# Fitting a minibinder to a tRNA adenosine deaminase

This site on the tRNA adenosine deaminase from Actinomycetes posed a problem of mixed chemistry. Prolines and aromatic rings offered nonpolar surface, but beside them lay arginines and glutamates, which are costly to take out of water without a polar partner.

Target sequence: MRRCAVQDDVDVAVLAYREAGVWTLTRLPHGVGEDVAELERALRPFPSECGVLGMVAIDEDFFVLARVSGDHTRLLLSDITAVDEWPLASSVADELDLPDPEDDDDPQPAGDMEILADLGVTAIDLAVMLDDPDAYPDEVLGDIAERLGFGAAYQALIG

The starting minibinder had 86 residues and met the site with its first and third helices.

Starting sequence: GPSNAEILDAVADLAAKLIAGDLGGVEEMFEKIKRDLEAAEFDENDLEWLEFFVNPLAKFGVYDFSERFKKIYELLEARYKKRINQ

The predicted pose of the binder on its target:
């Protein structure tokens, strides 16, 4: 049975954009946890030289990265096993045209592992960050924020 | 009339135009949005979305529209608070 994301299930919902080399972060509405289309819409108004980055973590279970440039969206889902439980994960899987999940699927990411490569976080870097079984999704997002150069702002915003 | 999601879509579109400095048709867009918002029944989630789309306007120097939206937000918030206290 899919769970409806509620306010206390969204651990992190932030966006980040960069202008003239300076990152700005703000909180996203909790509704972004319901549907990737809501997340994409939230990112659209903001200017950015390198796309607007959305970072959403749900219930210590998974996270989504979205990166929006104009009409183009890039997506990373941290854990495909979330698709059967969470509407955000299900909607990302639909947009990525992933096959229906199977009961014996292992935790693994899906989507664009190169989503941050031009910003210095390679697919290998992401794979290493995702391979830590003791790290919660919000902590992985924090490590990503640190690598991108806005770790302090991220911690101040979620803190 | 439009759904709350459709109204918020229009707000997002107007905010994007204003932040980009693309001012063609923005007054007409705002007047339609204002009428739709004033007729709508916004819940707490709808108010969160409205605030999200309009709060950045002042940061990007869009002061007049920011103040106009603030007045509408306060009206809708007051209506919501009345509804939940009855």
């Amino acid at each position: 049975m899919r769970r409806c994301a509620v306010q206390d299930d969204v651990d992190v919902a932030v966006l980040a954009y960069r202008e003239a080399g300076v990152w700005t972060l703000t909180r996203l509405p909790h509704g972004v946890g319901e549907d990737v289309a809501e997340l994409e819409r939230a990112l659209r108004p903001f200017p950015s030289e390198c796309g607007v980055l959305g970072m959403v973590a749900i219930d210590e279970d998974f996270f989504v990265l979205a990166r929006v440039s104009g009409d183009h969206t890039r997506l990373l889902l941290s854990d495909i096993t979330a698709v059967d439980e969470w509407p955000l994960a299900s909607s990302v899987a639909d947009e990525l045209d992933l096959p229906d999940p199977e009961d014996d699927d292992d935790p693994q990411p899906a989507g664009d592992m190169e989503i941050l490569a031009d910003l210095g976080v390679t697919a290998i870097d992401l794979a290493v960050m995702l391979d830590d079984p003791d790290a919660y999704p919000d902590e992985v997002l924090g490590d990503i924020a640190e690598r991108l150069g806005f770790g302090a702002a991220y911690q101040a915003l979620i803190g | 009339g439009p759904s709350n999601a459709e109204i918020l879509d229009a707000v997002a579109d107007l905010a994007a135009k204003l932040i980009a400095g693309d001012l063609g048709g923005v007054e007409e867009m705002f007047e339609k949005i204002k009428r739709d918002l004033e007729a709508a029944e916004f819940d707490e989630n709808d108010l969160e979305w409205l605030e999200f789309f309009v709060n950045p306007l002042a940061k990007f120097g869009v002061y007049d529209f920011s103040e106009r939206f603030k007045k509408i937000y306060e009206l809708l918030e007051a209506r919501y608070k009345k509804r939940i206290n009855q």

All structures and outcomes here came from computation, and none was measured. Each step was compared with the reference, meaning the best design up to that point.

## 1. Trp49Phe

Trp49, in the binder's third helix, rested against target Pro29, Gly31, Val32, Glu38 and Ala42. Replacing it with phenylalanine was predicted to boost binding, and the variant became the reference. The smaller ring kept all those contacts except Ala42, suggesting that tryptophan was bulkier than this spot comfortably allowed.

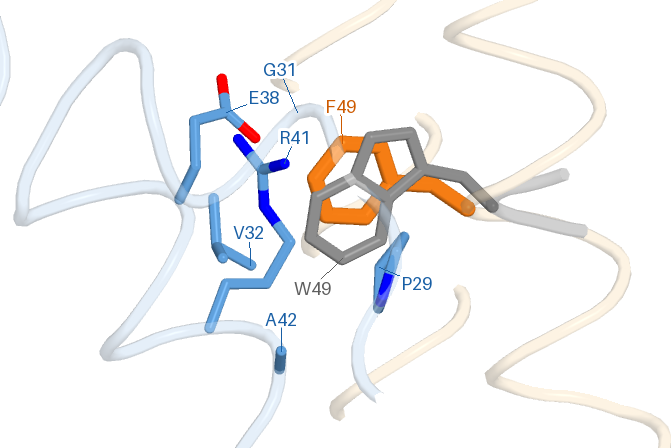
Trp49Phe, with the old side chain in gray, the new one in orange and target residues, including Pro29, Val32 and Glu38, in blue. Here and below, any dashes link polar atoms that lie close in one sampled model; the text goes by what most predictions agree on, which may be fewer bonds.

## 2. Pro56Val

Valine replaced a third-helix proline that lay against target Phe46. This change was expected to help and was carried forward.

Val56 still touched Phe46. Hydrogen bonds appeared from the binder's Ala5 backbone to target Arg41 and from binder Asn45 to the target's Gly31 backbone, while binder Asp9 and Phe52 lost their packing against target Arg41 and Leu15, respectively. Proline lacks the amide hydrogen used in helical bonding, so its removal may have let the helix settle differently.

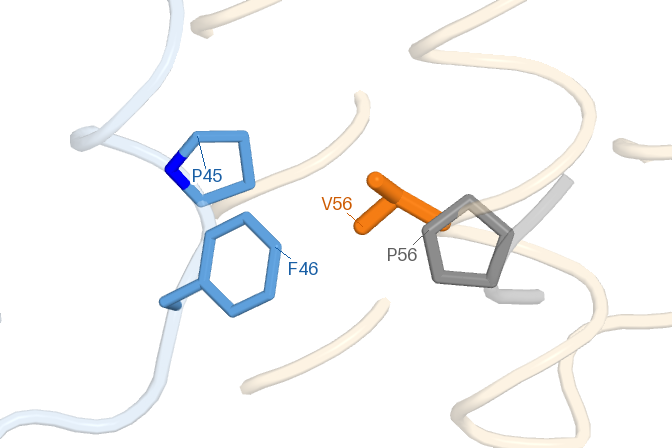
Pro56Val beside target Pro45 and Phe46.

## 3. Leu8Gly + Phe52Leu

Leu8, in the binder's first helix, leaned on target Arg41, while Phe52 in the third covered target Leu28, Pro29, Ala42 and Phe46. Shrinking both was predicted to diminish binding greatly, so the reference stood.

Gly8 hardly reached Arg41, and Leu52 lost Leu28. Other losses included the packing of binder Ala16 and Phe60 against target Pro45 and Phe46, respectively. Reduced nonpolar coverage and glycine's tendency to loosen helices were both plausible causes, but neither change could be blamed alone.

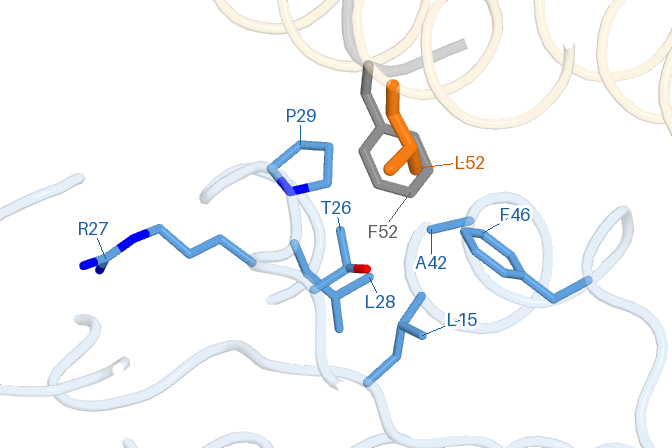
Phe52Leu among target residues including Leu28, Pro29, Ala42 and Phe46.

## 4. Phe42Met

Binder Phe42 sat in a loop without lasting target contact. Methionine there left predicted binding about the same and was not kept. It also stayed off the target, and a new hydrogen bond between binder Asn45 and target Glu38 brought no evident benefit.

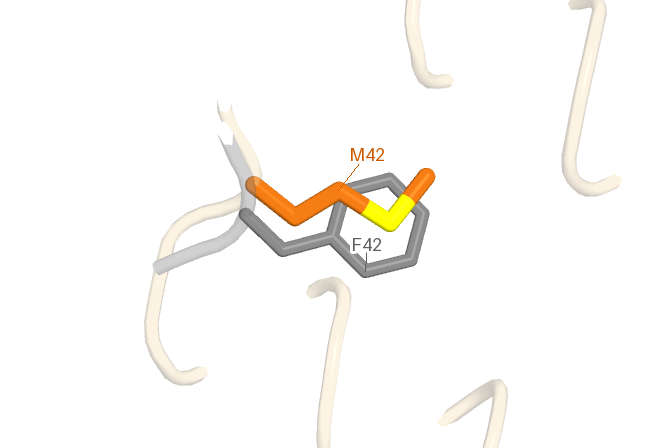
Phe42Met, with no target residue close enough to draw.

## 5. Ala10Ser + Phe49Met

Binder Ala10, in the first helix, had no steady target partner, whereas Phe49 touched target Pro29, Gly31, Val32 and Glu38. Together, the changes were expected to help, and both entered the reference.

Ser10 remained uninvolved, and Met49 lay against target Pro29, Glu38 and Ala42. Binder Glu48 took over from Asn45 in hydrogen bonding to the target's Gly31 backbone. Flexible methionine may have followed the surface better than a rigid ring, although a contribution from serine could not be excluded.

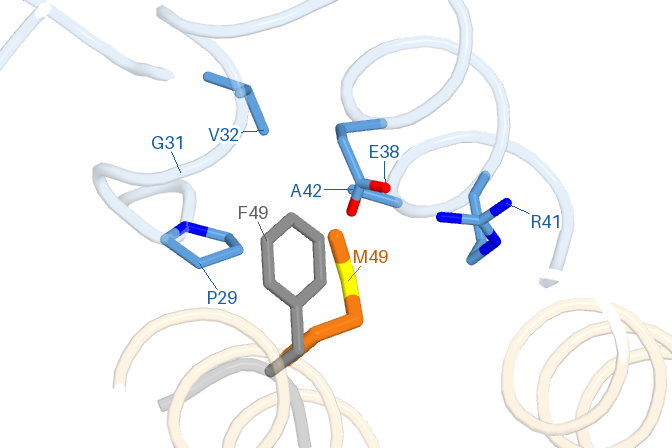
Phe49Met with nearby target residues, including Pro29, Glu38 and Ala42.

## 6. Gly24Glu

This step put glutamate in place of a binder loop glycine that had no stable contact with the target. No appreciable effect on binding was predicted, and glycine stayed. Glu24 found no partner either, probably leaving its charge in water.

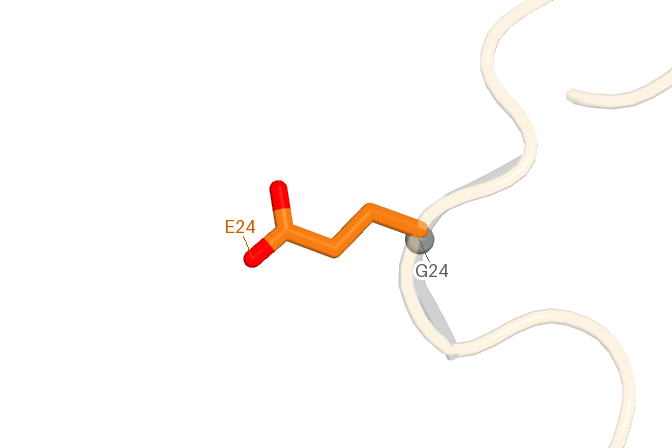
Gly24Glu, with no target residue near enough to show.

## 7. Met49Trp

Tryptophan returned to binder position 49, where methionine touched target Pro29, Glu38 and Ala42. The swap was expected to hurt, so Met49 was retained.

Trp49 kept those partners and added target Val32 and Arg41. However, binder Glu48 lost its hydrogen bond to the target's Gly31 backbone, and binder Phe53 came off target Ala42. As in step 1, the large ring seemed a poorer fit despite touching more, perhaps because it displaced its neighbors.

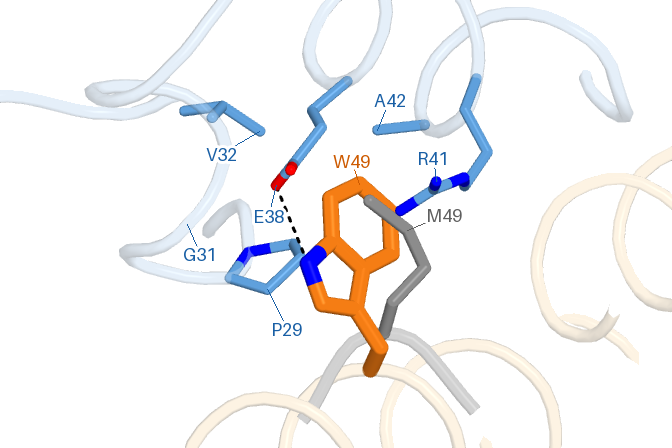
Met49Trp amid target Pro29, Gly31, Val32, Glu38, Arg41 and Ala42.

## 8. Leu8Asp + Val56Ile

Binder Leu8 and Val56 rested on target Arg41 and Phe46, respectively. Changing them to aspartate and isoleucine was predicted to diminish binding severely, and the pair was dropped.

The binder could not be placed reliably, so no contacts were available to explain the result. Aspartate might have paired with arginine, but it offers little nonpolar surface and favors helices less than leucine. Isoleucine might also have crowded Phe46; the effects were not separated.

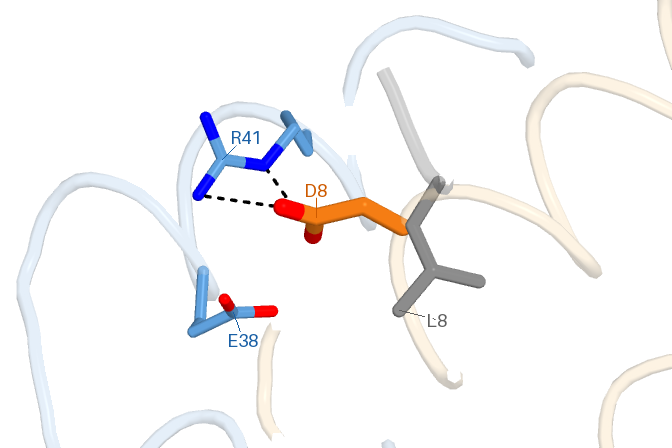
Leu8Asp near target Glu38 and Arg41.

## 9. Glu48Ala

In the binder's third helix, Glu48 lay against target Pro29 and His30, hydrogen bonding to the His30 side chain and the backbones of His30 and Gly31. Trimming it to alanine was expected neither to help nor to hurt, and the reference held.

Ala48 only grazed Pro29 and His30, while binder Met49 gained contact with target Arg41. The lost hydrogen bonds may have been worth little more than the bonds to water that could replace them.

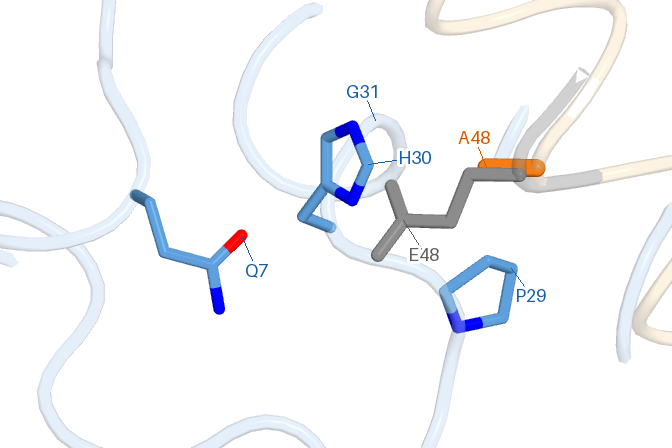
Glu48Ala facing target Gln7, Pro29, His30 and Gly31.

## 10. Glu44Ala

Binder Glu44, early in the third helix, only brushed target Gln7. Predicted binding was essentially unchanged with alanine, which was not adopted. Ala44 made no persistent contact, suggesting that this edge of the interface had contributed little.

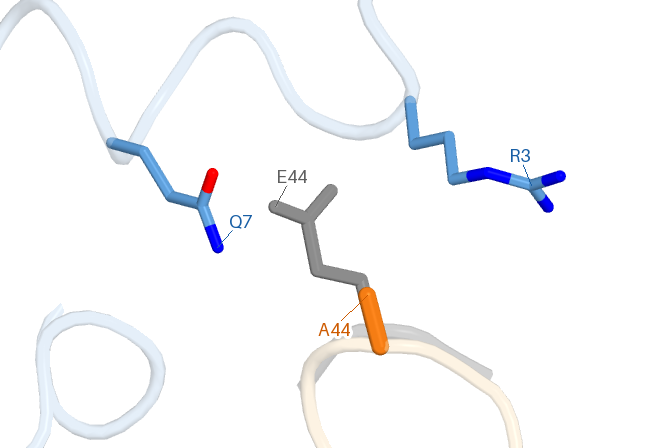
Glu44Ala near target Arg3 and Gln7.

## 11. Phe53Ile

Phe53, on the binder's third helix, covered target Arg41, Ala42 and Pro45. Isoleucine was expected to make little difference, and phenylalanine remained. Ile53 held none of those contacts steadily, but binder Met49 reached Arg41. That may have compensated in part, though the contacts did not fully explain the tolerance.

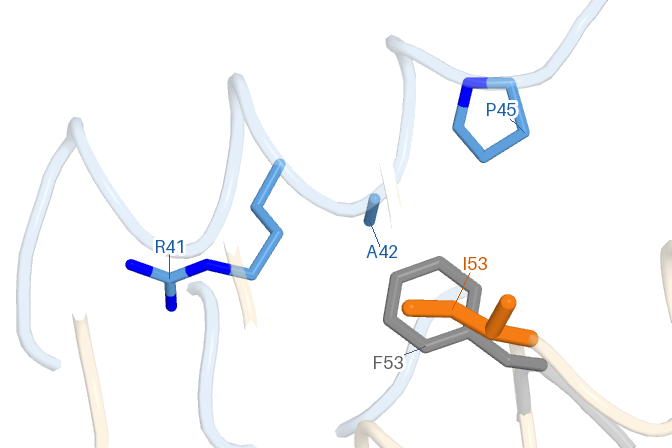
Phe53Ile opposite target Arg41, Ala42 and Pro45.

## 12. Leu23Lys

Leu23 occupied a binder loop and had no regular target partner. With lysine there, modelled binding stayed roughly level, and the change was set aside. Lys23 likewise made no lasting contact, presumably being too distant for its charge to matter.

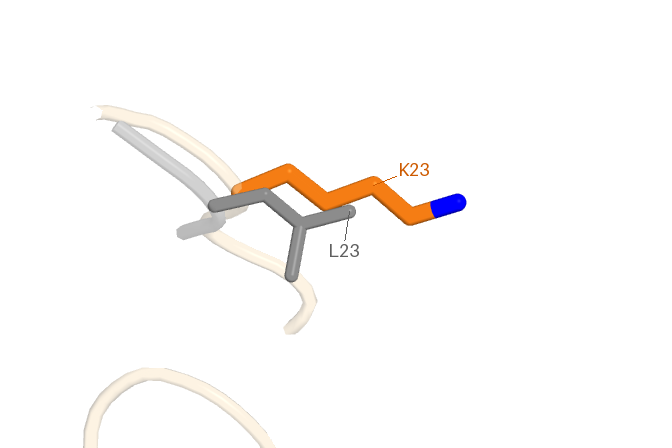
Leu23Lys, with no target residue within drawing range.

## 13. Phe52Ile

Binder Phe52, which spanned target Leu28, Pro29, Ala42 and Phe46, was now changed on its own. Isoleucine was predicted to diminish binding and was rejected.

Ile52 retained only Pro29. Binder Ala5 and Leu8 lost their hold on target Arg41, and binder Glu48 lost its hydrogen bond to the target's His30 side chain. New packing by binder Met49 on target Arg41 and binder Val56 on target Pro45 did not make up for this. The flat ring probably bridged a patch too wide for a shorter, branched side chain.

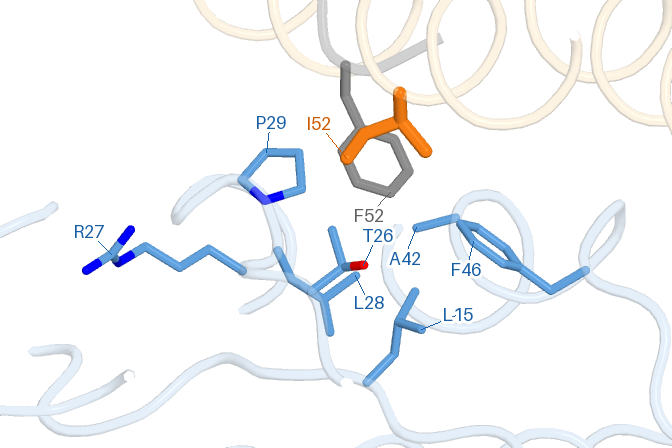
Phe52Ile among target residues including Leu28, Pro29, Ala42 and Phe46.

## 14. Asp13Gln

Asp13, in the binder's first helix, formed a salt bridge with target Arg44. Neutral glutamine was predicted to bind about as well, leaving the reference in place. Gln13 lay against the arginine instead. The charge may have been dispensable because binder Asp9 also paired with Arg44 in the reference.

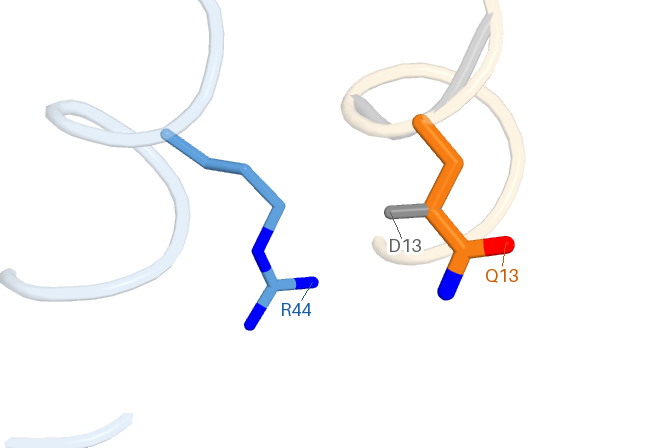
Asp13Gln beside target Arg44.

## 15. Lys59Ile

From the binder's third helix, Lys59 skimmed target Tyr17, Thr24 and Thr26. Little effect was expected from isoleucine, and it was not carried forward. Ile59 made only glancing contact with Tyr17, while binder Met49 picked up target Arg41. The new side chain apparently sat too far from the target's strands to bury much surface.

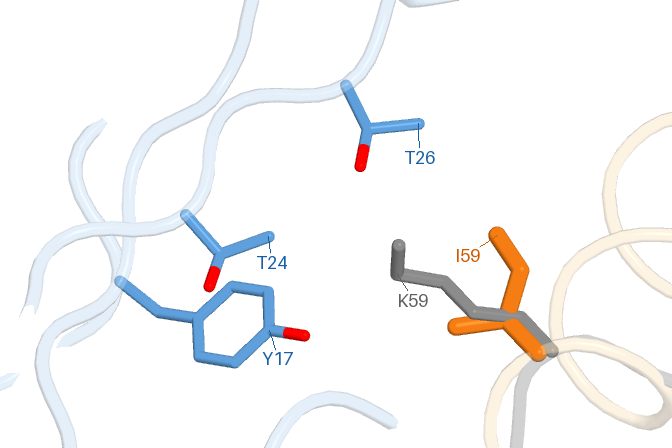
Lys59Ile near target Tyr17, Thr24 and Thr26.

## 16. Ala5Gln

Ala5, in the binder's first helix, hydrogen bonded to target Arg41 through its backbone. Lengthening it to glutamine was predicted neither to boost nor to diminish binding, so alanine stayed. Gln5 also hydrogen bonded to Arg41, probably exchanging one polar interaction for another of similar worth.

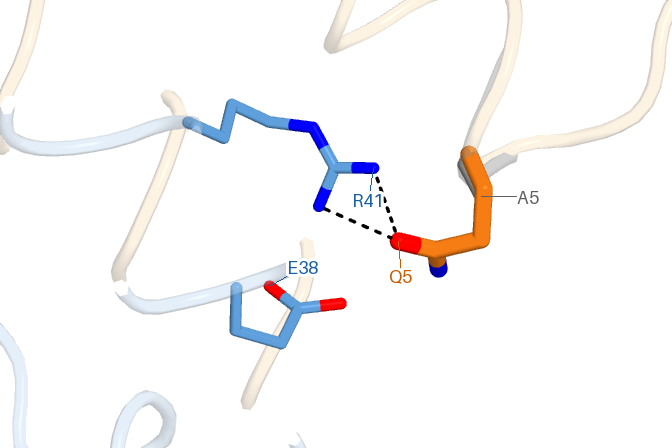
Ala5Gln alongside target Glu38 and Arg41.

## The final design

The best design came from step 5 and carried Ala10Ser + Trp49Met + Pro56Val relative to the start. It was predicted to bind far better than the starting design, and its interface was modelled with confidence.

Final sequence: GPSNAEILDSVADLAAKLIAGDLGGVEEMFEKIKRDLEAAEFDENDLEMLEFFVNVLAKFGVYDFSERFKKIYELLEARYKKRINQ

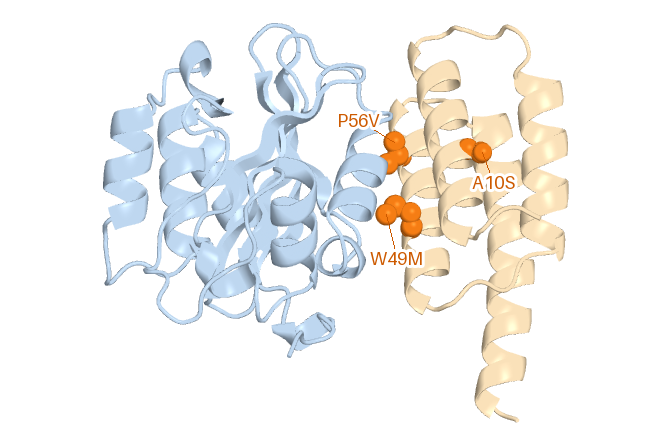
The whole final complex, with the target in pale blue, the binder in pale orange and the side chains that differ from the start as orange spheres.

## What this target wants from a binder

The predictions favored a nonpolar face on the binder's third helix, laid across target Pro29, Ala42 and Phe46. Binder position 52 did best with phenylalanine, and position 56 with valine rather than proline. Position 49 preferred a hydrophobic side chain smaller than tryptophan, although methionine's advantage over phenylalanine was seen only together with Ser10. Binder Ala15, Ala16, Ile19 and Phe60 covered the target loop from Pro45 to Pro47 but were never varied.

On the first helix, the favored design set Leu8 against target Arg41 and paired the untested binder Asp9 with target Arg41 and Arg44. The hydrogen bonds of binder Glu48, the charge of Asp13 and the ring of Phe53 each appeared individually replaceable, and changes in the binder's loops or at the rim offered no predicted gain.

The predictions argued against tryptophan at 49, proline at 56 and isoleucine at 52. Glycine or aspartate at position 8 also warranted caution: both large predicted losses involved removing Leu8, though each came with a second change, Phe52Leu or Val56Ile.